Q: The target is flagellar protein FlbD from Aeromicrobium: MIQLHHSDGRGFWLNPDLVETLSDADPWTRIDLVSDRAMLVTETPDEVAAIIDAYRVDLSRRATAPAEAPAAPQRDAQVIQLRR

The starting antibody Fv, numbered sequentially along each chain, is: VH: EVQLVESGPALVKPTQTLTLTCSFSGFSLSTGAVGVSWIRQPPGKALEWLALIMYVKGSDYITYSSSLKTRLTISKDTSKSQVVLTMTNMDPVDTATYYCARLSVDDDNASLWFDLWGRGTLVTVSS VL: QPVLTQPPSASGTPGQRVTISCSGSSSSFPAMSVSWYQQVPGTAPKLLIYGNDKRASGVPDRFSGSKSATSASLAISGLQSEDEADYYCAANDYGDGITTVFGGGTKLTVL

Folding the sequences together gives this model.
Amino acid sequence: MIQLHHSDGRGFWLNPDLVETLSDADPWTRIDLVSDRAMLVTETPDEVAAIIDAYRVDLSRRATAPAEAPAAPQRDAQVIQLRR
Amino acid sequence: EVQLVESGPALVKPTQTLTLTCSFSGFSLSTGAVGVSWIRQPPGKALEWLALIMYVKGSDYITYSSSLKTRLTISKDTSKSQVVLTMTNMDPVDTATYYCARLSVDDDNASLWFDLWGRGTLVTVSS
Amino acid sequence: QPVLTQPPSASGTPGQRVTISCSGSSSSFPAMSVSWYQQVPGTAPKLLIYGNDKRASGVPDRFSGSKSATSASLAISGLQSEDEADYYCAANDYGDGITTVFGGGTKLTVL
Repeated sequence: MIQLHHSDGRGFWLNPDLVETLSDADPWTRIDLVSDRAMLVTETPDEVAAIIDAYRVDLSRRATAPAEAPAAPQRDAQVIQLRR
Repeated sequence: EVQLVESGPALVKPTQTLTLTCSFSGFSLSTGAVGVSWIRQPPGKALEWLALIMYVKGSDYITYSSSLKTRLTISKDTSKSQVVLTMTNMDPVDTATYYCARLSVDDDNASLWFDLWGRGTLVTVSS
Repeated sequence: QPVLTQPPSASGTPGQRVTISCSGSSSSFPAMSVSWYQQVPGTAPKLLIYGNDKRASGVPDRFSGSKSATSASLAISGLQSEDEADYYCAANDYGDGITTVFGGGTKLTVL
């Protein structure tokens, strides 16, 4: 979930996996959802994109984080790679 | 009680500047989610949108009809709860009833509409 | 600039269902939200429908709205003599900032 803001400044939470397109709707940003619903937010398109990117990076880090493991370094030598 | 009331001259001569005031109560233009527009209607003709003023992201957001942009100025006085429209170089074709109306926003559906209208004020442009 | 086209007139008899169309000429119309207004002669417009299909407070449920990619529609079921008025659609555009476009209006006559 990511936090965005309504035109009156109130915060709300959105599932970023439902976002289809971002477009400029001066003075707001229009978010078209895969459900055909459209929303208006105060964040710029670049800000929304950056928030979504940060969310996806954080999920990737948590998904590849080591489980509670013995002290042995027998994990796959594969480098944990952060997605942009 | 929420209302809007238009005021201004009933008669204007060609080339003069028209100044209209929308006095509103029961809501604020210092917070987001609402705006005020001016809309006119020549006798027997369709509604024509003129201008919008709305508070967005900490400042006033203003738009005008593209065809009338050079003749229009909209402003607000929050201390008096008023919105003012100025229209320069009036012509007989500008004879119309002028309305102010409150614009409402539903962010969750990208929807805008005029939920409240003033009674209108007739402005006649004649020599 | 988008244009909203309405038939100039419509008519029906009491009890009938009447539909008034609002056609959008712009490629941006599918993304627009439509509202509908009733204007009784000599009075200010009054909101009927917003957000394509939502009734304003106090509007009878015999008024309904719908929208497709190319047009919007106002339907009045159970037509009554008091429904005789002018009807306007409106849509908001974001191309050069927030602007509003009104249709040309439809004069509804109840026979």

A: All structures and effects on binding discussed here are computed predictions, not measurements.

Q: What happens with heavy-chain A110S and light-chain A31P?

A: Predicted affinity is lower, so the starting design remains the running best. Heavy-chain Ser110 keeps alanine's backbone hydrogen bond to target Ala38 and its packing against Ala38 and Leu40. The backbone of light-chain Pro31 still bonds to target Arg30. These unchanged contacts don't explain the drop.

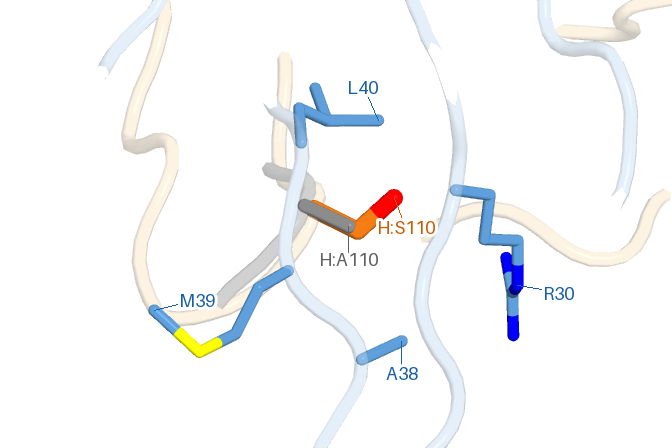
Heavy-chain A110S is shown with the old side chain gray, the new one orange, and target Arg30, Ala38, Met39 and Leu40 blue. Dashes in these pictures mark polar contacts in a single prediction; the text goes by what most predictions agree on, which may be fewer bonds.

Q: How about heavy-chain K57Q/V105F?

A: This variant has lower predicted affinity. Heavy-chain Gln57 still touches target Thr42 but loses lysine's hydrogen bonds to the Pro27 and Thr42 backbones. Heavy-chain Phe105 reaches target Ser7 as well as Trp28, while heavy-chain Val56 and Leu112 lose that tryptophan. Either the missing bonds or crowding could be responsible.

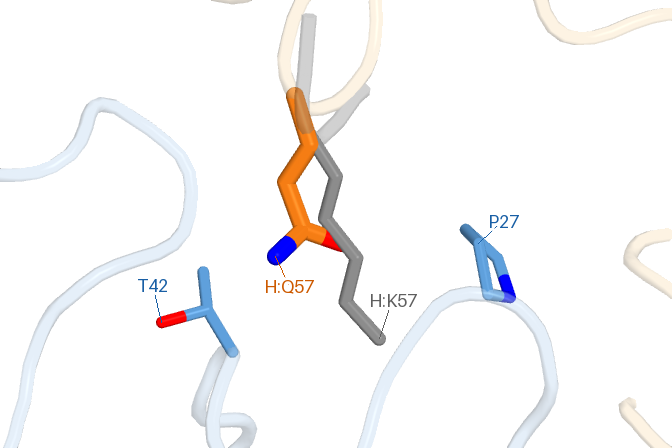
Heavy-chain K57Q appears beside target Pro27 and Thr42.

Q: And heavy-chain V56D with light-chain Y94D?

A: Predicted affinity is about the same, and neither substitution is kept. Both positions lose contact with target Trp28, though heavy-chain Asp56 still meets target Pro27 and light-chain Asp94 meets target Ala25. The contacts leave it unclear why this costs so little.

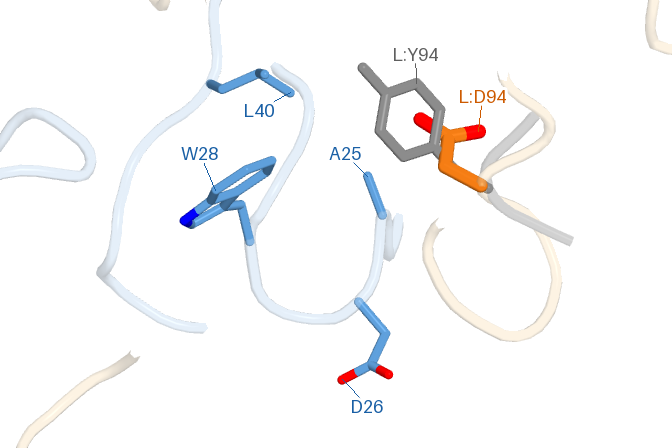
Light-chain Y94D is drawn with target Ala25, Asp26, Trp28 and Leu40.

Q: What do heavy-chain G32F and light-chain A31I do?

A: They lower predicted affinity. Heavy-chain Phe32 rests against target Asp8, which glycine only grazes, and light-chain Ile31 adds packing against target Arg30 while retaining the backbone bond. Hydrophobic groups may be poor partners for these charged residues, but neither substitution is isolated.

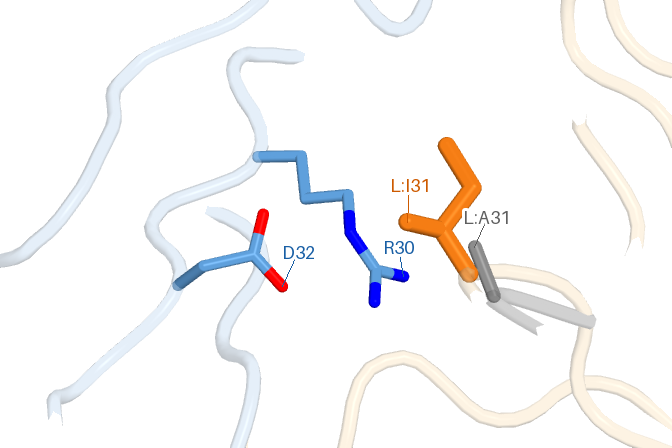
Light-chain A31I is shown near target Arg30 and Asp32.

Q: What about heavy-chain D107Y?

A: Predicted affinity is higher, making this the running best. In CDR-H3, the aspartate hydrogen-bonds to target Ser7 but puts a negative charge near target Asp8. Tyrosine gives up the Ser7 bonds, keeps the backbone bond to target Leu40, and extends the packing from His6, Ser7 and Leu40 to Asp8 and Trp28. Heavy-chain Asp108 gains a hydrogen bond to target His6, although heavy-chain Val56 loses target Trp28. Broader packing and relief of charge repulsion probably account for the gain.

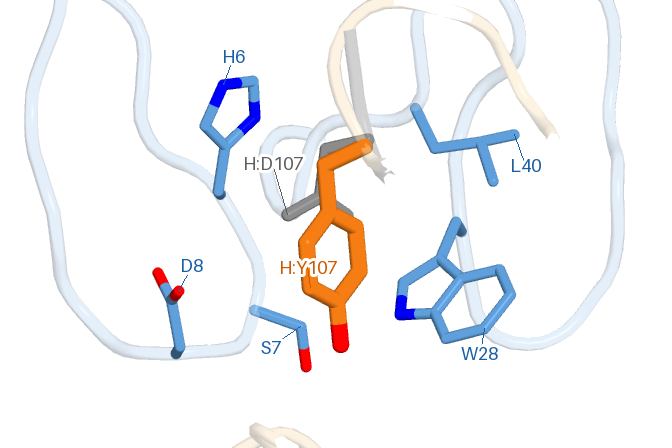
Heavy-chain D107Y sits among target His6, Ser7, Asp8, Trp28 and Leu40.

Q: How does heavy-chain Y107F compare?

A: Predicted affinity is essentially unchanged, and tyrosine stays. Phenylalanine touches the same target residues and keeps the backbone bond, while heavy-chain Val56 regains target Trp28. This suggests that the aromatic ring matters and the hydroxyl adds little.

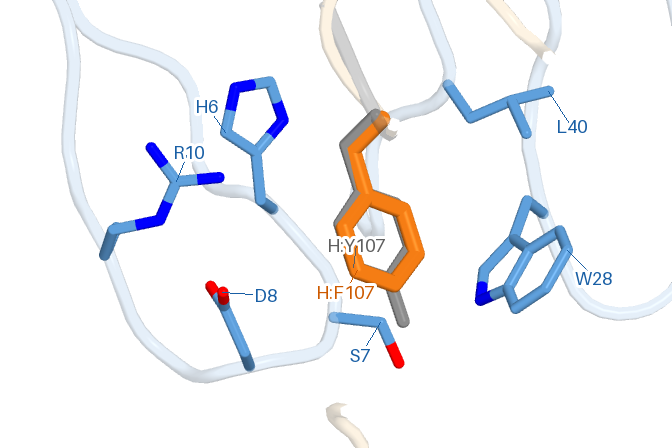
Heavy-chain Y107F is shown with target His6, Ser7, Asp8, Trp28 and Leu40.

Q: And heavy-chain Y107S/N109P?

A: The pair gives lower predicted affinity. Heavy-chain Ser107 hydrogen-bonds to target His6 but no longer reaches Asp8 or Trp28. Heavy-chain Pro109, which has no amide hydrogen, loses asparagine's backbone bond to target Ala38, and heavy-chain Asp108 loses hydrogen bonds to target His6 and Arg37. Both substitutions may contribute.

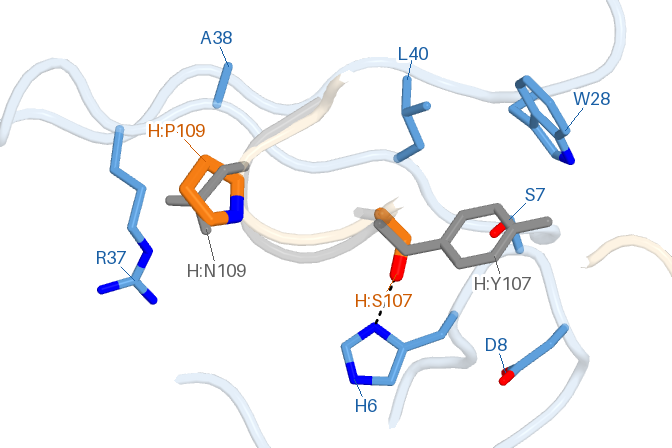
Heavy-chain Y107S/N109P appears with target His6, Asp8, Trp28, Arg37 and Ala38.

Q: What comes of heavy-chain T31A/A110P?

A: Predicted affinity falls below the running best. Heavy-chain position 31 only skims the target with either side chain. Heavy-chain Pro110 still lies against target Ala38 and Leu40 but loses the backbone bond to Ala38. Heavy-chain Asn109 gains a bond there, while heavy-chain Asp108 and light-chain Ala31 lose hydrogen bonds. Disturbed backbone pairing is a plausible cause.

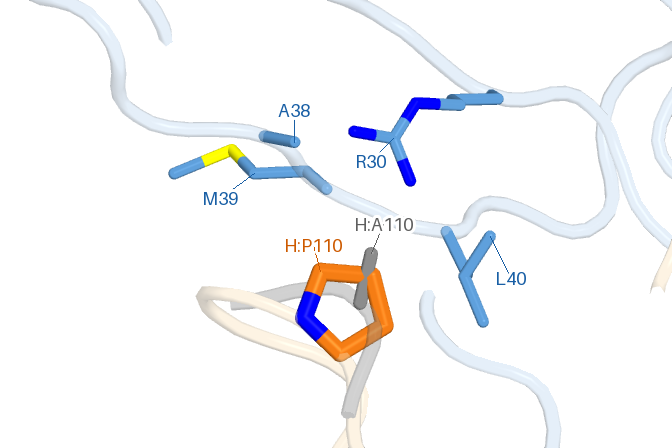
Heavy-chain A110P is drawn beside target Arg30, Ala38, Met39 and Leu40.

Q: What about heavy-chain Y55L with light-chain Y94H?

A: Predicted affinity is higher, and both substitutions enter the running best. Light-chain His94, in CDR-L3, preserves tyrosine's packing against target Ala25 and Trp28 and adds hydrogen bonds to the Ala25 and Asp26 backbones. Heavy-chain position 55 hardly meets target Ser7 either way. Elsewhere, heavy-chain Val56 regains target Trp28 and heavy-chain Tyr61 loses a bond to target Asp26. Histidine's ring nitrogens seem to suit this stretch of backbone, though its effect isn't isolated.

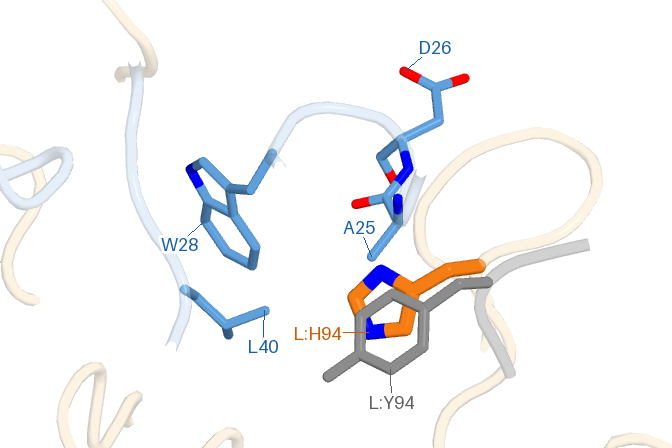
Light-chain Y94H is shown with target Ala25, Asp26, Trp28 and Leu40.

Q: How does heavy-chain M54E/K57N fare?

A: Predicted affinity is far lower, and the antibody sits differently. In CDR-H2, heavy-chain Met54 leans on target Trp28, whereas glutamate only brushes target Arg37. Heavy-chain Asn57 loses lysine's hold on target Thr42 and finds no stable partner. A charge beside the tryptophan, the shorter reach of asparagine, or both could unsettle the interface.

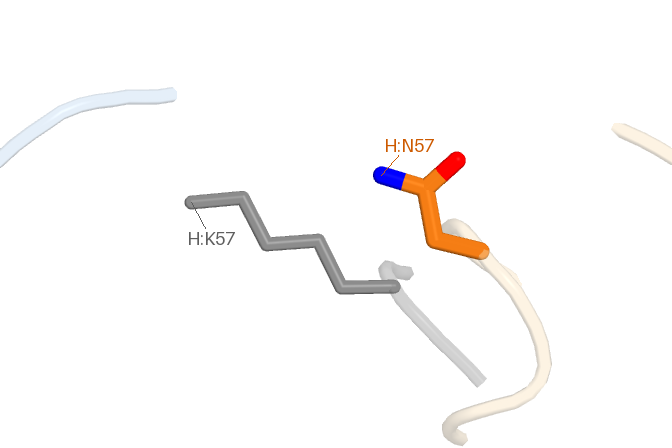
Heavy-chain K57N is shown with the old binder laid onto the new pose and no target residue close enough to draw.

Q: And heavy-chain L55S/L112F?

A: Lower predicted affinity results. Heavy-chain position 55 remains peripheral, and heavy-chain Phe112 touches target Leu40 in addition to Trp28. However, heavy-chain Val105 loses target Trp28, and light-chain His94 loses its bonds to the target backbone. The larger ring may be displacing its neighbours.

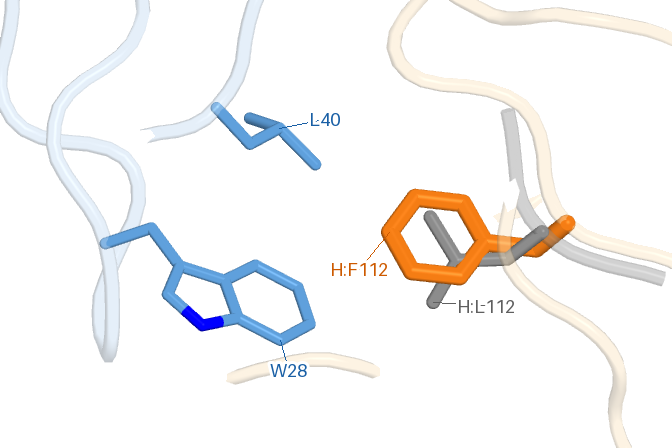
Heavy-chain L112F appears beside target Trp28 and Leu40.

Q: What does light-chain A31N do?

A: It leaves predicted affinity about level, so alanine stays. Asparagine retains the backbone bond from CDR-L1 to target Arg30 and adds side-chain hydrogen bonding and packing. These polar contacts may merely repay the cost of displacing water.

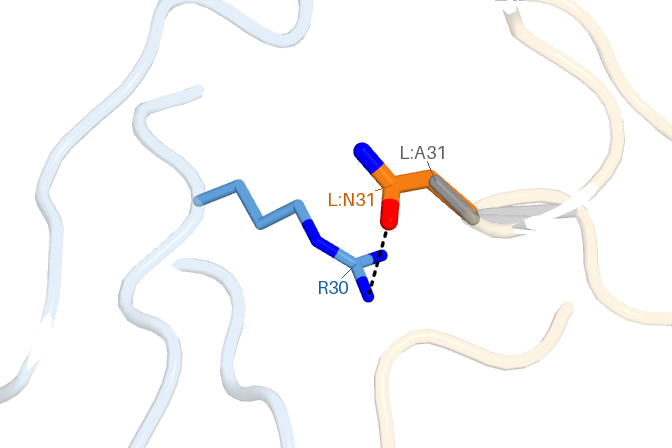
Light-chain A31N is drawn with target Arg30.

Q: How about heavy-chain Y107D/D108Y?

A: Predicted affinity is lower with this swap. Heavy-chain Asp107 hydrogen-bonds to target His6 and Ser7, but loses Trp28 and again brings like charge near Asp8. Heavy-chain Tyr108 bonds to target Arg37 and rests against Arg37 and Met39, while heavy-chain Asn109 loses its backbone bond to target Ala38. A ring next door apparently cannot replace the one at 107.

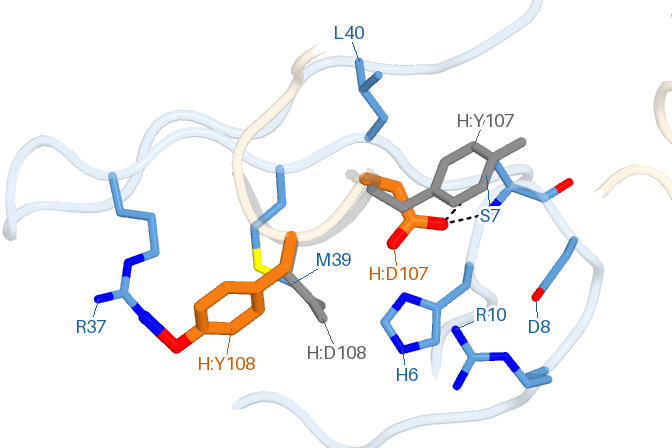
Heavy-chain Y107D/D108Y is shown among target His6, Ser7, Asp8, Arg37 and Met39.

Q: And heavy-chain Y61K/Y107S?

A: This variant's predicted affinity is lower. Heavy-chain Lys61 keeps tyrosine's contact with target Pro27 and forms a salt bridge to Asp26. Heavy-chain Ser107 bonds to target His6 and the Ser7 backbone but gives up Asp8 and Trp28. Heavy-chain Asp108 and Asn109 and light-chain His94 also lose hydrogen bonds. The new polar contacts seem insufficient compensation.

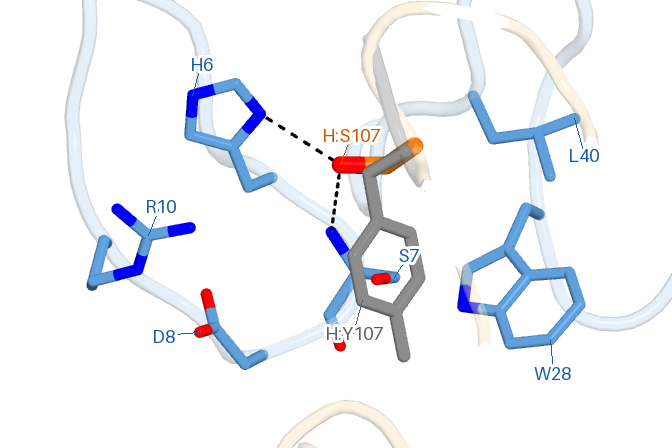
Heavy-chain Y107S appears with target His6, Ser7, Asp8, Trp28 and Leu40.

Q: What happens with heavy-chain V105A and light-chain I98L?

A: Together they give higher predicted affinity and become the running best. Heavy-chain Ala105 gives up valine's contact with target Trp28, while light-chain Leu98, like isoleucine, nestles against target Pro27 and Trp28. Heavy-chain Tyr61 regains its bond to target Asp26, and heavy-chain Asp108 gains packing against target His6. The loops may settle better around the tryptophan, but neither substitution can be credited alone.

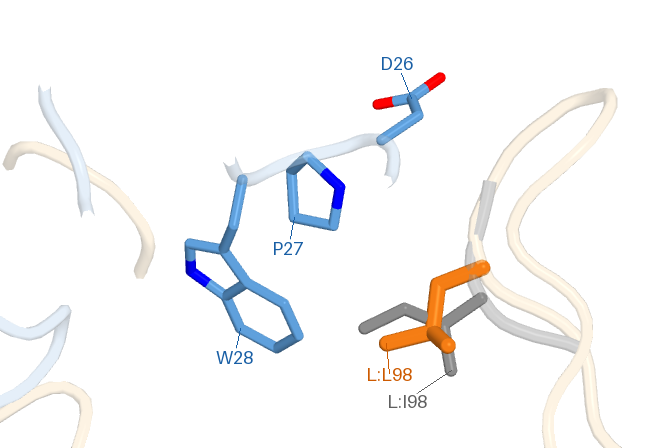
Light-chain I98L is drawn beside target Asp26, Pro27 and Trp28.

Q: What about heavy-chain Y107A?

A: Predicted affinity is much lower. Alanine keeps the backbone bond to target Leu40, but its packing shrinks to target His6 alone. Light-chain His94 also loses its bonds to target Ala25 and Asp26. This lone substitution suggests that the ring both covers its own patch and steadies the wider interface.

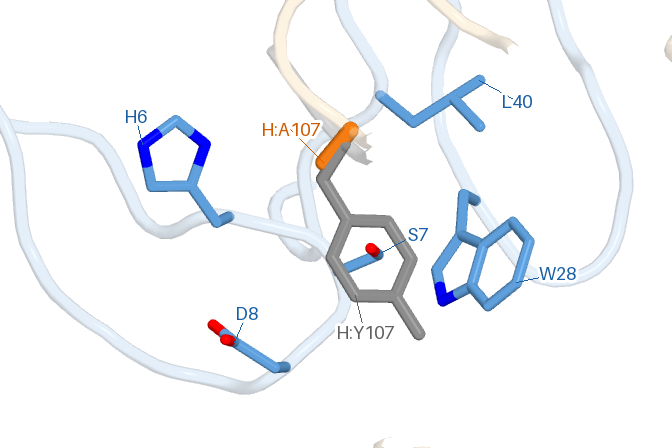
Heavy-chain Y107A is shown with target His6, Ser7, Asp8, Trp28 and Leu40.

Q: And heavy-chain Y107G with light-chain L98T?

A: The result is far lower predicted affinity. Heavy-chain Gly107 retains only the backbone bond to target Leu40. Light-chain Thr98 trades leucine's packing against target Pro27 and Trp28 for bonds to the Asp26 backbone, while light-chain His94 and Gly97 lose their hydrogen bonds. Removing nonpolar surface from both chains probably outweighs the new bonds.

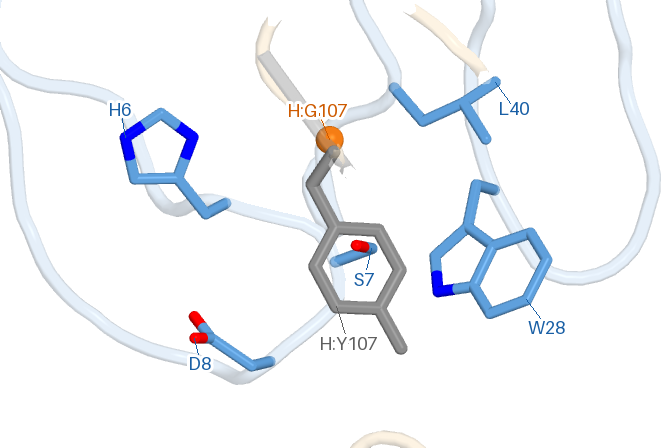
Heavy-chain Y107G appears among target His6, Ser7, Asp8, Trp28 and Leu40.

Q: How does heavy-chain A110Q fare?

A: Predicted affinity is sharply lower, and the antibody cannot be placed reliably, so its contacts are unknown. Heavy-chain Ala110 fits against target Ala38 and Leu40 while pairing with the Ala38 backbone. Glutamine may be too large for that close approach.

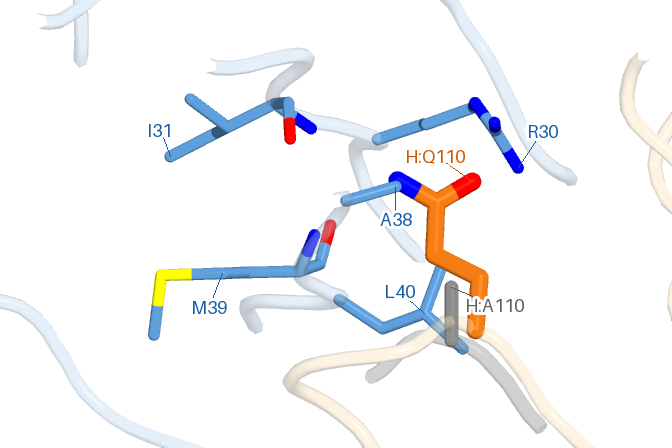
Heavy-chain A110Q is laid onto the earlier design's pose, beside target Arg30, Ile31, Ala38, Met39 and Leu40.

Q: Which design is best overall?

A: It carries heavy-chain Y55L/V105A/D107Y and light-chain Y94H/I98L, with a confidently modelled interface and far higher predicted affinity than the start: VH: EVQLVESGPALVKPTQTLTLTCSFSGFSLSTGAVGVSWIRQPPGKALEWLALIMLVKGSDYITYSSSLKTRLTISKDTSKSQVVLTMTNMDPVDTATYYCARLSADYDNASLWFDLWGRGTLVTVSS VL: QPVLTQPPSASGTPGQRVTISCSGSSSSFPAMSVSWYQQVPGTAPKLLIYGNDKRASGVPDRFSGSKSATSASLAISGLQSEDEADYYCAANDHGDGLTTVFGGGTKLTVL

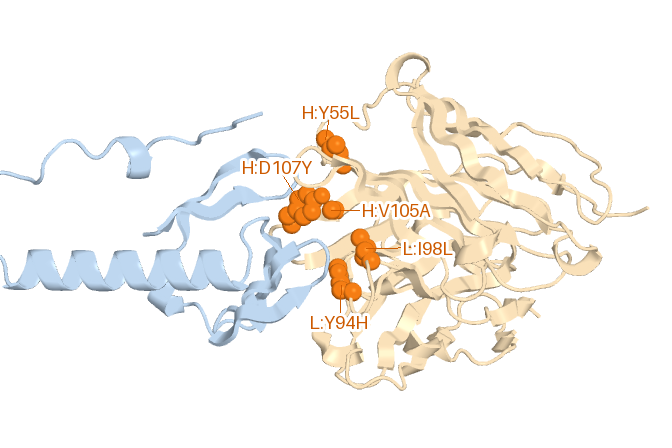
The whole final complex shows the target pale blue, the binder pale orange, and side chains that differ from the start as orange spheres.

Q: What does this target want from a binder?

A: Most clearly, the predictions favor an aromatic ring, tyrosine or phenylalanine, at heavy-chain 107, spanning target His6, Ser7, Asp8, Trp28 and Leu40. Beside it, heavy-chain Asp108 forms salt bridges with target Arg10 and Arg37, while heavy-chain Asn109 and a small Ala110 pair with the target backbone at Ala38.

Around target Trp28, they favor moderately sized hydrophobic side chains: heavy-chain Met54 and Leu112 and light-chain Leu98. Light-chain His94 and heavy-chain Lys57 add hydrogen bonds to the target backbone. These preferences are less certain because they rest on paired substitutions.

The predictions argue against small or acidic residues at heavy-chain 107 and against replacing heavy-chain Ala110. More tentatively, they disfavor proline at heavy-chain 109 and extra bulk at heavy-chain 105 or 112. Added contacts alone, as at light-chain 31, need not raise predicted affinity.